# Designing an antibody against molybdopterin converting factor subunit 1

The target is molybdopterin converting factor subunit 1 from Sphingomonas sp.

Target sequence: MRLLYFGRLAEVAGSRGGEVAVPDGIATVAALRDWIDREQPELGAALAGSTVRVVIADAYAADDHPLAGVTEIAFIPPVSGG

Starting Fv, numbered sequentially along each chain: VH: QVQLVQSGAEVKKPGESVKVSCKASGYDFEKYNHHWVRQAPGQGLEWMGWILALYDETQYNEKFKGRVTITADKSTSTAYMELSSLRSEDTAVYYCARGKFIFKYWGQGTTVTVSS VL: DIQMTQSPSSLSASVGDRVTITCKASQNIDDLLAWYQQKPGKAPKLLISSASRLQSGVPSRFSGSGSGTDFTLTISSLQPEDFATYFCQQYLSDSLTFGQGTKVEIK

The predicted pose of the binder on its target:
């Protein structure tokens, strides 16, 4: 599964992302956020913000969105107001 | 099936405004960014901006100097692009497209001709 | 804005030829680049995302490569239906930009 981090999230992650081996028990977006929080606590804290959005197949996805068949996930910080 | 259907061709004079519609069907309209991209005759593609109806957010290409307004109506699953203070160089085909980053789905295009 | 420069602006080739189109970004965009095909009077069609990821339904003669600033679209054996204009697009920035296009003509 490819994980992508945009804006300030890339700075926290140390890269804009790449291919990641996500464990089989990680079945939803919420579970993925929790798994990232355990593996990389600073990144997990940055992704936990209510304004960080998830895009799967070009659609904004809720935390209960299933990961079955998902090949790419993008984490989007909020758009700055200007 | 995903469809984007745009309003018909427009002929305008310099200084007028045009509003193009893009009616979406076959998907949850508010969860996707809808972009506007134009193409002048014989030229390349130029990104104008997007709207995300889920959060009522927009972003615009600064080139248009605040002349473009992008709106959406969630109840009709329709995006709109209004371009004001038209000039002859605004003559182009205007496309709507769906996607956050890349555009797999496009409307059929709306020709806007600006001439005296 | 990130500027995208394509070359050549046009080319002529015969059916069966290997065609190579390049796209250069004004700054590092990693692999966040897409390629589109556009036929006259039609909307663009997405061919490739992530510099090299072929879209479903796109013939395998199309391939993409590159990372950073220099990218290539290759058509391994040009077919008559490949007469079109090709555009690259970066999506690292929220301010999306396209290359100016490369017109491919069949000799």
């Amino acid at each position: 599964m490819r994980l992508l981090y945009f804006g300030r999230l890339a700075e926290v992650a140390g890269s804009r992302g790449g291919e990641v081996a996500v464990p089989d028990g990680i079945a939803t977006v919420a579970a993925l956020r929790d798994w990232i929080d355990r593996e990389q606590p600073e990144l997990g804290a940055a992704l936990a913000g209510s304004t960080v959005r998830v895009v799967i197949a070009d659609a904004y996805a809720a935390d209960d969105h299933p990961l079955a068949g998902v090949t790419e996930i993008a984490f989007i910080p909020p758009v700055s107001g200007g | 099936q995903v469809q984007l259907v745009q309003s018909g061709a427009e002929v305008k004079k310099p200084g007028e405004s045009v509003k193009v519609s893009c009616k979406a069907s076959g998907y949850d309209f508010e969860k996707y960014n809808h972009h506007w991209v134009r193409q002048a005759p014989g030229q390349g593609l130029e990104w104008m901006g997007w709207i995300l109806a889920l959060y009522d957010e927009t972003q615009y290409n600064e080139k248009f100097k605040g002349r473009v307004t992008i709106t959406a109506d969630k109840s009709t699953s329709t995006a709109y692009m209004e371009l004001s203070s038209l000039r002859s160089e605004d003559t182009a085909v205007y496309y709507c497209a769906r996607g956050k980053f890349i555009f797999k789905y496009w409307g059929q295009g709306t020709t806007v001709t600006v001439s005296s | 804005d990130i500027q995208m420069t394509q070359s050549p602006s046009s080319l002529s080739a015969s059916v069966g030829d290997r065609v190579t189109i390049t796209c250069k970004a004004s700054q590092n965009i990693d692999d966040l680049l897409a390629w589109y095909q556009q036929k006259p009077g039609k909307a663009p069609k997405l061919l490739i995302s992530s510099a090299s990821r072929l879209q479903s339904g796109v013939p395998s003669r199309f391939s993409g490569s590159g990372s950073g600033t220099d990218f290539t679209l290759t058509i391994s054996s040009l077919q008559p239906e490949d007469f079109a204009t090709y555009f690259c697009q970066q999506y690292l920035s929220d301010s999306l930009t396209f290359g100016q296009g490369t017109k491919v003509e069949i000799k």

All structures and effects on binding here are computed rather than measured, and may be mistaken.

## Variant 1

With VH E57F and F101L, predicted affinity falls far below that of the starting design, which remains the reference. There, VH Glu57 forms a salt bridge with target Arg53, and VH Phe101 rests on a hydrophobic patch of target Phe6, Ala74 and Ile76. Phenylalanine cannot replace the acid's charge, and leucine probably covers less of the patch. The variant has no reliable pose, so its own contacts are unknown.

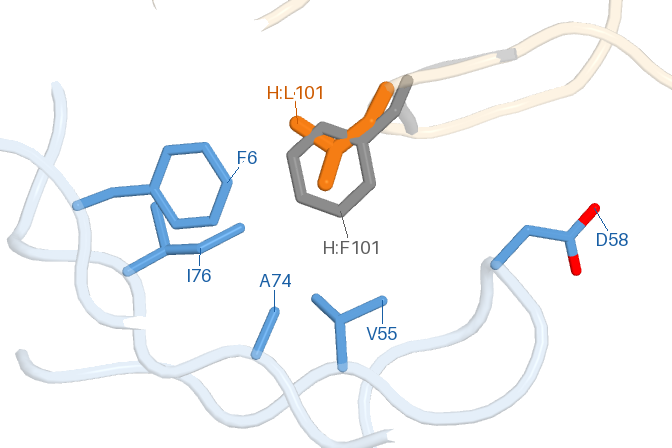
VH F101L, with the old side chain gray, the new one orange, and target residues including Phe6, Ala74 and Ile76 blue. Each close-up shows one of several predicted models, with close polar atoms joined by dashes; the text counts only contacts that most of the models share.

## Variant 2

VH Y55M and F101D, combined with VL D31L and L92I, are far inferior by the score. In the reference, VH Tyr55 lies against target Arg53, VL Leu92 meets target Arg16, and VL Asp31 pairs with target Arg2. The variant cannot be placed with confidence. Likely costs include putting a charge where VH Phe101 meets nonpolar surface and removing the acid facing target Arg2.

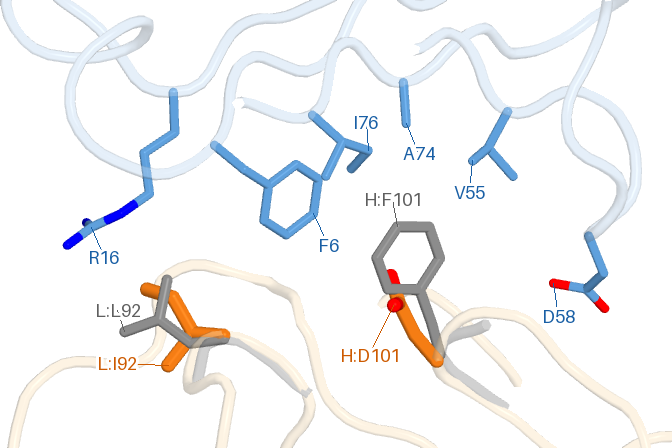
VH F101D and VL L92I, laid onto the reference pose, near target Phe6, Arg16, Ala74 and Ile76.

## Variant 3

The swaps are VH K31L and K100Q, and predicted affinity rises. VH Leu31 keeps the backbone-to-backbone hydrogen bond with target Tyr60. Where VH Lys100 leans on target Val55 and Ile76, glutamine makes a hydrogen bond to target Tyr60, against which VH Asn33 now also packs.

A neutral amide may suit this partly hydrophobic surface better than a charge, though neither swap is tested alone. The gain comes despite VH Phe101 losing target Ala74 and VL Leu32 losing target Phe6. This variant becomes the reference.

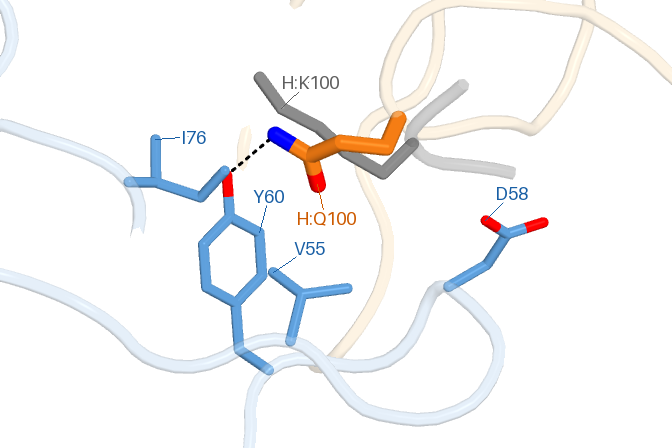
VH K100Q beside target Val55, Asp58, Tyr60 and Ile76.

## Variant 4

VH Y32Q, L52I and L54T come with VL D30E, and predicted affinity falls steeply. In the reference, VH Tyr32 covers target Asp58 and Ala59, VH Leu52 presses on target Tyr60 while VH Leu54 grazes it, and VL Asp30 forms a salt bridge with target Arg16. Losing the broad ring at VH 32 may matter, but no dependable pose emerges to support that.

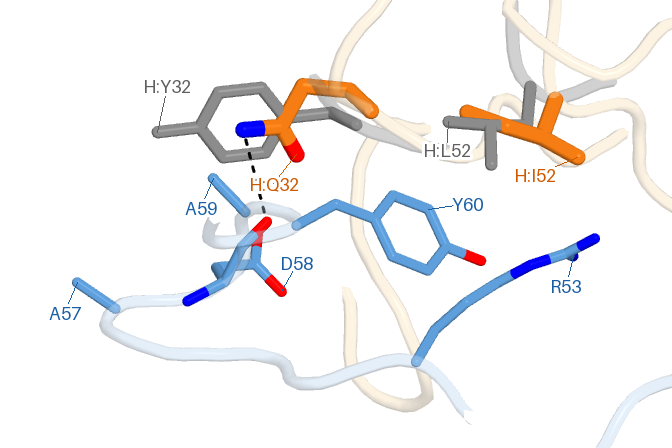
VH Y32Q and L52I near target Asp58, Ala59 and Tyr60.

## Variant 5

Pairing VH L31D with G99S gives a design that is much inferior by the score. The hydrogen bond from VH Leu31 to target Tyr60 needs only backbone, and VH Gly99 just reaches target Asp58. An added acid might be repelled by that aspartate, or serine might crowd the loop. With the variant's placement uncertain, both remain guesses.

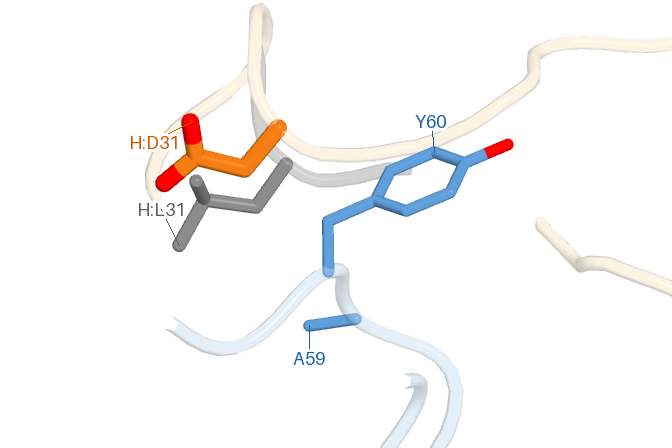
VH L31D next to target Ala59 and Tyr60.

## Variant 6

After VH L31F and Y55H, predicted affinity falls. The backbone bond from VH 31 to target Tyr60 survives, but VH His55 only brushes target Arg53, where tyrosine packs against it. The smaller, more polar ring probably offers the arginine a poorer surface.

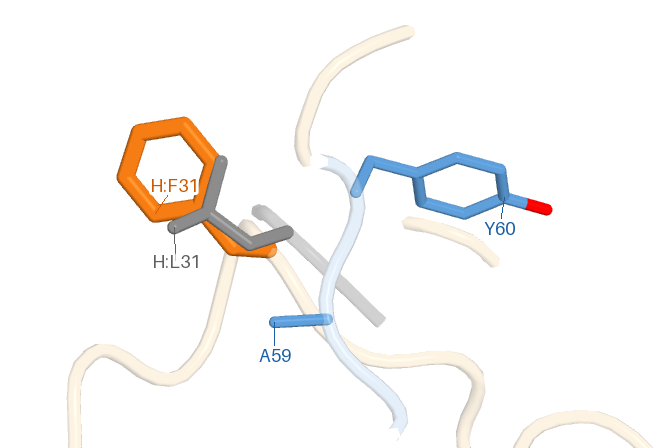
VH L31F alongside target Ala59 and Tyr60.

## Variant 7

This variant carries VH Y32F with VL D30Y, D31T and S50M, and is far inferior by the score. It yields no trustworthy pose. VL D30Y removes the charge paired with target Arg16, and VH Y32F takes the hydroxyl off the ring over target Asp58 and Ala59. In the current reference, VL Asp31 has no stable contact and VL Ser50 hardly reaches target Arg2, so the lost salt bridge is a plausible contributor.

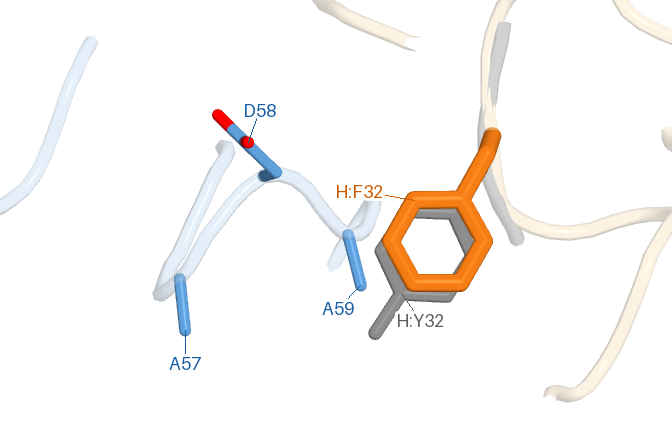
VH Y32F by target Ala57, Asp58 and Ala59.

## Variant 8

VH L52V and VL L32F together are superior by the score. Valine at VH 52 still packs against target Tyr60, and VH Tyr55 now joins it, perhaps because the smaller neighbour leaves room. VL Phe32 keeps leucine's contact with target Arg16 and extends to target Phe6. An aromatic ring can pair well with both arginine and another ring, although either swap could account for the gain. Both enter the reference.

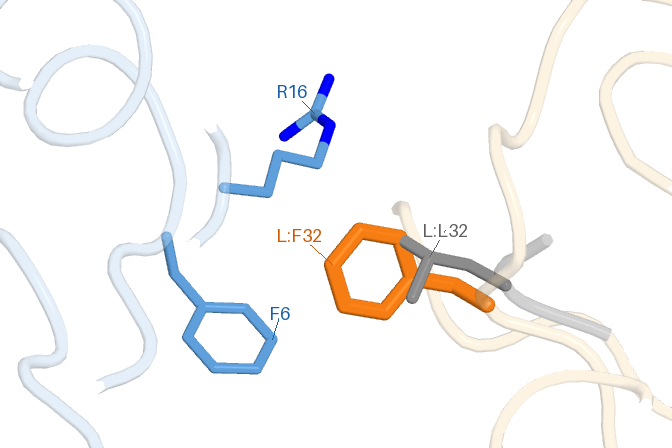
VL L32F with target Phe6 and Arg16.

## Variant 9

With VH L31Y, V52I and Q100P plus VL L92F, predicted affinity falls sharply. VH Tyr31 and Ile52 preserve their positions' contacts with target Tyr60, and VL Phe92 turns a faint touch on target Arg16 into packing and a backbone hydrogen bond. VH Pro100 sits against target Val55 and Asp58 but lacks glutamine's hydrogen bond to target Tyr60. That loss, or proline's constraint on the loop, may outweigh the additions.

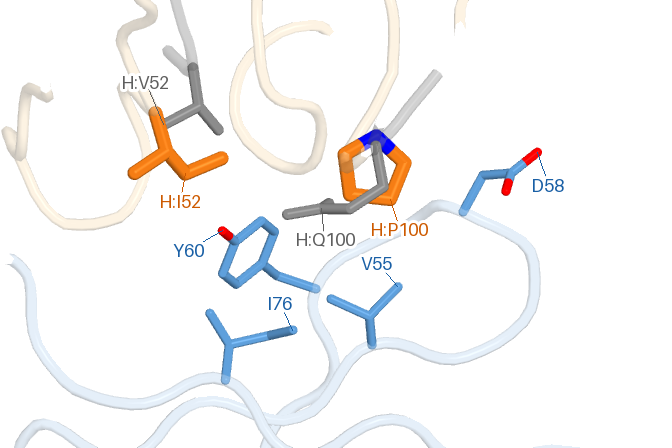
VH Q100P and V52I among target Val55, Asp58, Tyr60 and Ile76.

## Variant 10

The combination of VH L31G and VL D94L proves inferior by the score. Glycine retains the backbone bond to target Tyr60, and VL Leu94 skims target Ile76, whereas the aspartate has no lasting partner. These contacts do not explain the drop, though glycine may loosen its loop.

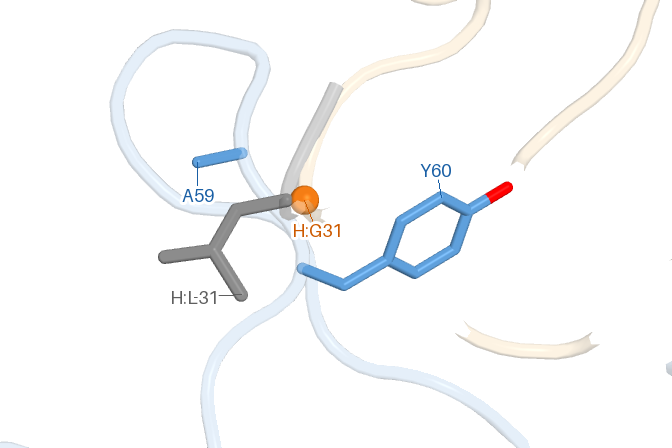
VH L31G near target Ala59 and Tyr60.

## Variant 11

VH Y55F, E57D, G99F and F101M are made together, and predicted affinity falls a long way. The bound arrangement is unresolved, leaving the reference as the guide. Phenylalanine at VH 55 keeps a ring for target Arg53 and Tyr60, but the shorter VH Asp57 may struggle to reach that arginine. VH Phe99 adds bulk near target Asp58, and VH Met101 gives up the ring lying on target Phe6 and Ile76.

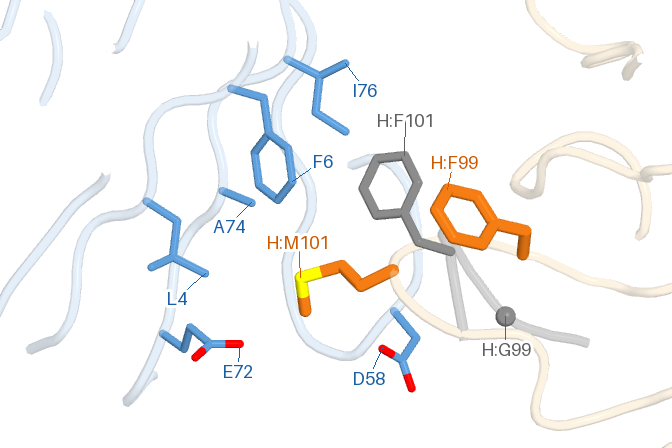
VH F101M and G99F near target Phe6, Asp58, Ala74 and Ile76.

## Variant 12

VH E57Y and VL D30Y leave the design inferior by the score. VH Tyr57 trades the salt bridge with target Arg53 for packing on target Val79 and Gly81 and a hydrogen bond to the backbone of target Ser80. VL Tyr30 still lies on target Arg16 but cannot pair with its charge. Even with VL Arg53 newly meeting target Arg2, the added contacts seem not to repay the lost salt bridges.

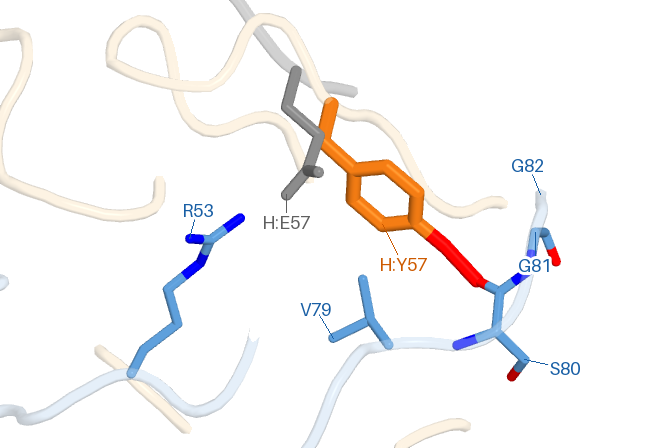
VH E57Y with target Arg53, Val79, Ser80 and Gly81.

## Variant 13

Here VH N33V, V52F and Q100I accompany VL L92D, and predicted affinity falls heavily. No convincing pose is found. VH Asn33 and Gln100 hydrogen-bond to target Tyr60 in the reference, which their nonpolar replacements cannot do through the side chain. Phenylalanine at VH 52 may also crowd that tyrosine. VL Leu92 has only a glancing contact with target Arg16 to lose.

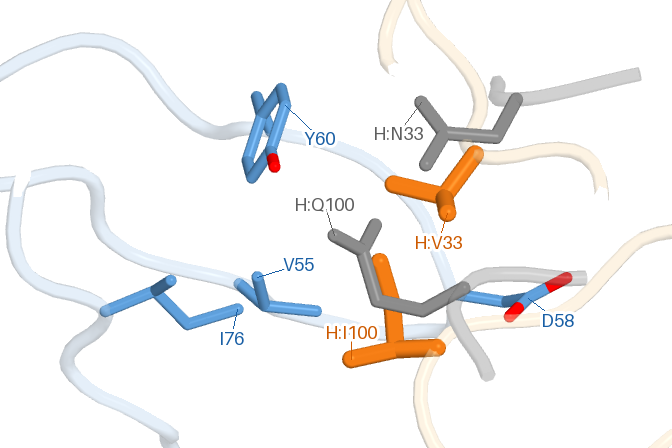
VH Q100I and N33V beside target Val55, Asp58, Tyr60 and Ile76.

## Variant 14

On making VH E30D, Y55F and I102S with VL L92V, predicted affinity rises. VH Phe55 packs against target Arg53 and Tyr60 as tyrosine does, suggesting that the hydroxyl is dispensable. VL Val92 settles against target Arg16, which leucine only grazes, and VH Phe101 regains target Ala74. VH Ser102 picks up a light touch on target Asp58, while VH 30 has no steady contact before or after. The credit cannot be divided, and all four swaps pass into the reference.

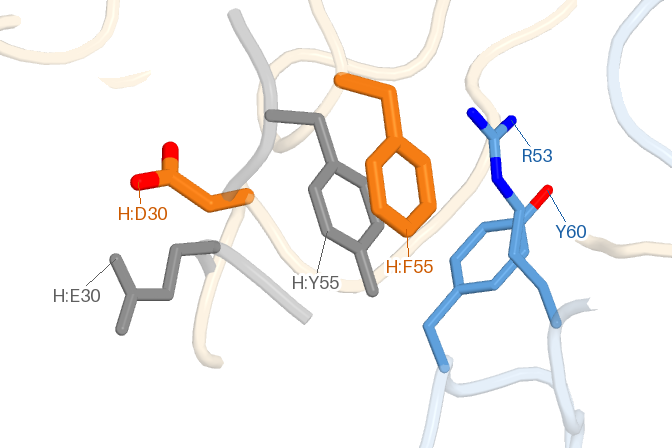
VH Y55F and E30D with target Arg53 and Tyr60.

## Variant 15

VH Q100N with VL N28Y is inferior by the score. In this reference, VH Gln100 spans target Val55, Asp58 and Ile76 while hydrogen-bonding to target Tyr60. Asparagine keeps that bond and adds one to the backbone of target Asp58, but packs only on target Val55. Its shorter reach may cost more than the variant gains, even with a new hydrogen bond from VL Ser50 to target Arg2. VL 28 scarcely meets target Arg16 in either form.

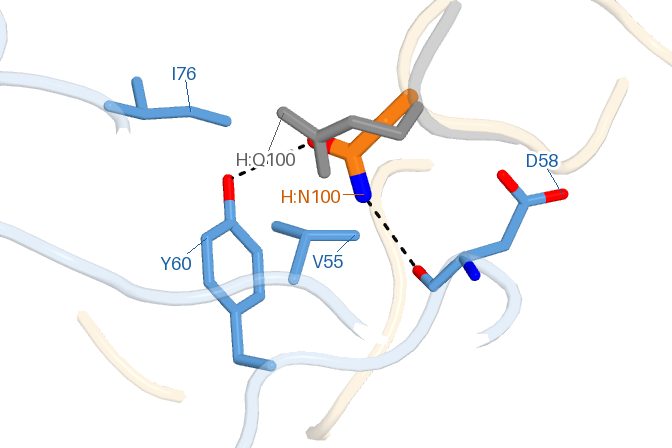
VH Q100N among target Val55, Asp58, Tyr60 and Ile76.

## Variant 16

The swaps VH Q100P and VL D94E make predicted affinity fall. Proline holds on to target Val55 and Asp58 but loses target Ile76 and the hydrogen bond to target Tyr60. Neither acid at VL 94 engages the target steadily, so proline is the likelier cause. A hydrogen bond from VL Ser50 to target Arg2 again appears without making up the difference.

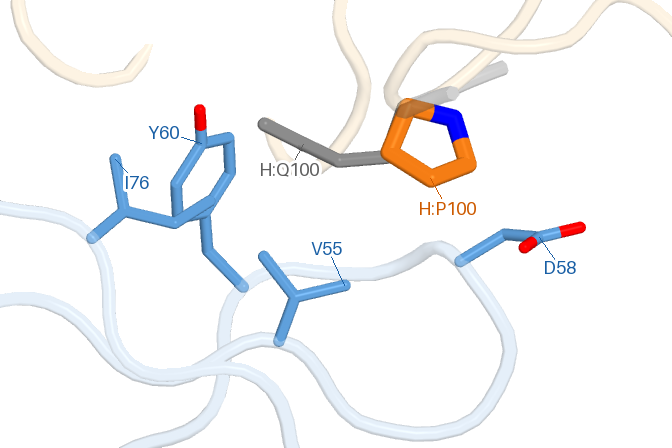
VH Q100P near target Val55, Asp58, Tyr60 and Ile76.

## Variant 17

With VH L31S and F55W, the design is inferior by the score. VH Ser31 keeps the backbone bond to target Tyr60, and VH Trp55 packs on target Arg53 and Tyr60 just as phenylalanine does. The contacts leave the decline unexplained.

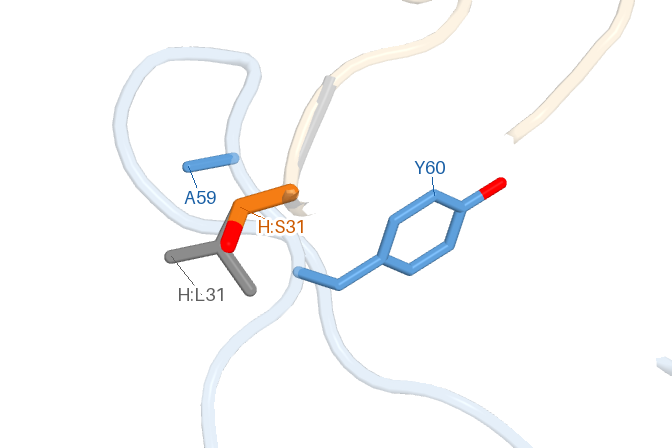
VH L31S beside target Ala59 and Tyr60.

## The final design and what the target wants

Variant 14 is the best design, with predicted affinity far above the start and a confidently modelled interface. It carries VH E30D, K31L, L52V, Y55F, K100Q and I102S, and VL L32F and L92V.

Final sequence: VH: QVQLVQSGAEVKKPGESVKVSCKASGYDFDLYNHHWVRQAPGQGLEWMGWIVALFDETQYNEKFKGRVTITADKSTSTAYMELSSLRSEDTAVYYCARGQFSFKYWGQGTTVTVSS VL: DIQMTQSPSSLSASVGDRVTITCKASQNIDDFLAWYQQKPGKAPKLLISSASRLQSGVPSRFSGSGSGTDFTLTISSLQPEDFATYFCQQYVSDSLTFGQGTKVEIK

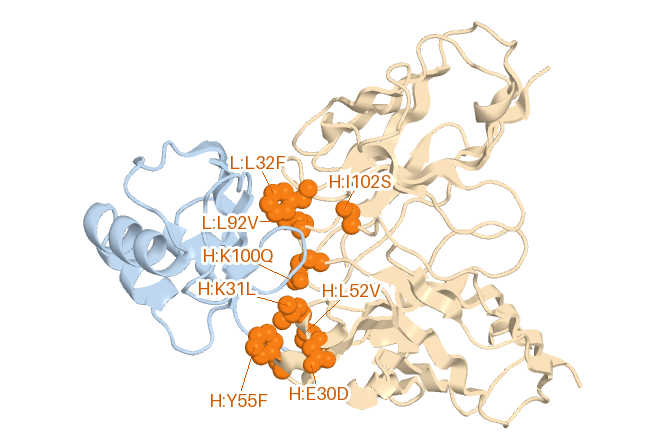
The whole final complex, with the target pale blue, the binder pale orange, and side chains that differ from the start as orange spheres.

The predictions favor a binder that surrounds target Tyr60, with hydrogen bonds from VH Asn33, VH Gln100 and the backbone of VH 31, and packing from a compact VH Val52 and an aromatic VH Phe55. Glutamine seems to suit VH 100 because it combines a polar tip with enough length to pack. Leucine fares best at VH 31, for reasons the contacts do not reveal.

They also favor rings at VH 101, over target Phe6, Ala74 and Ile76, and at VL 32, over target Leu4, Phe6 and Arg16. VH Tyr32 covers target Asp58 and Ala59, and the unvaried VH Trp50 meets target Val79. Acids answer the target's arginines: VH Glu57 for Arg53, VL Asp31 for Arg2, and VL Asp30 for Arg16, against which the small VL Val92 also packs.

The predictions disfavor trading VH Glu57 or VL Asp30 for aromatics, replacing VH Phe101, shortening VH Gln100 or removing its amide, and enlarging VH Gly99. Because every variant combines swaps, each of these single-position preferences is an inference.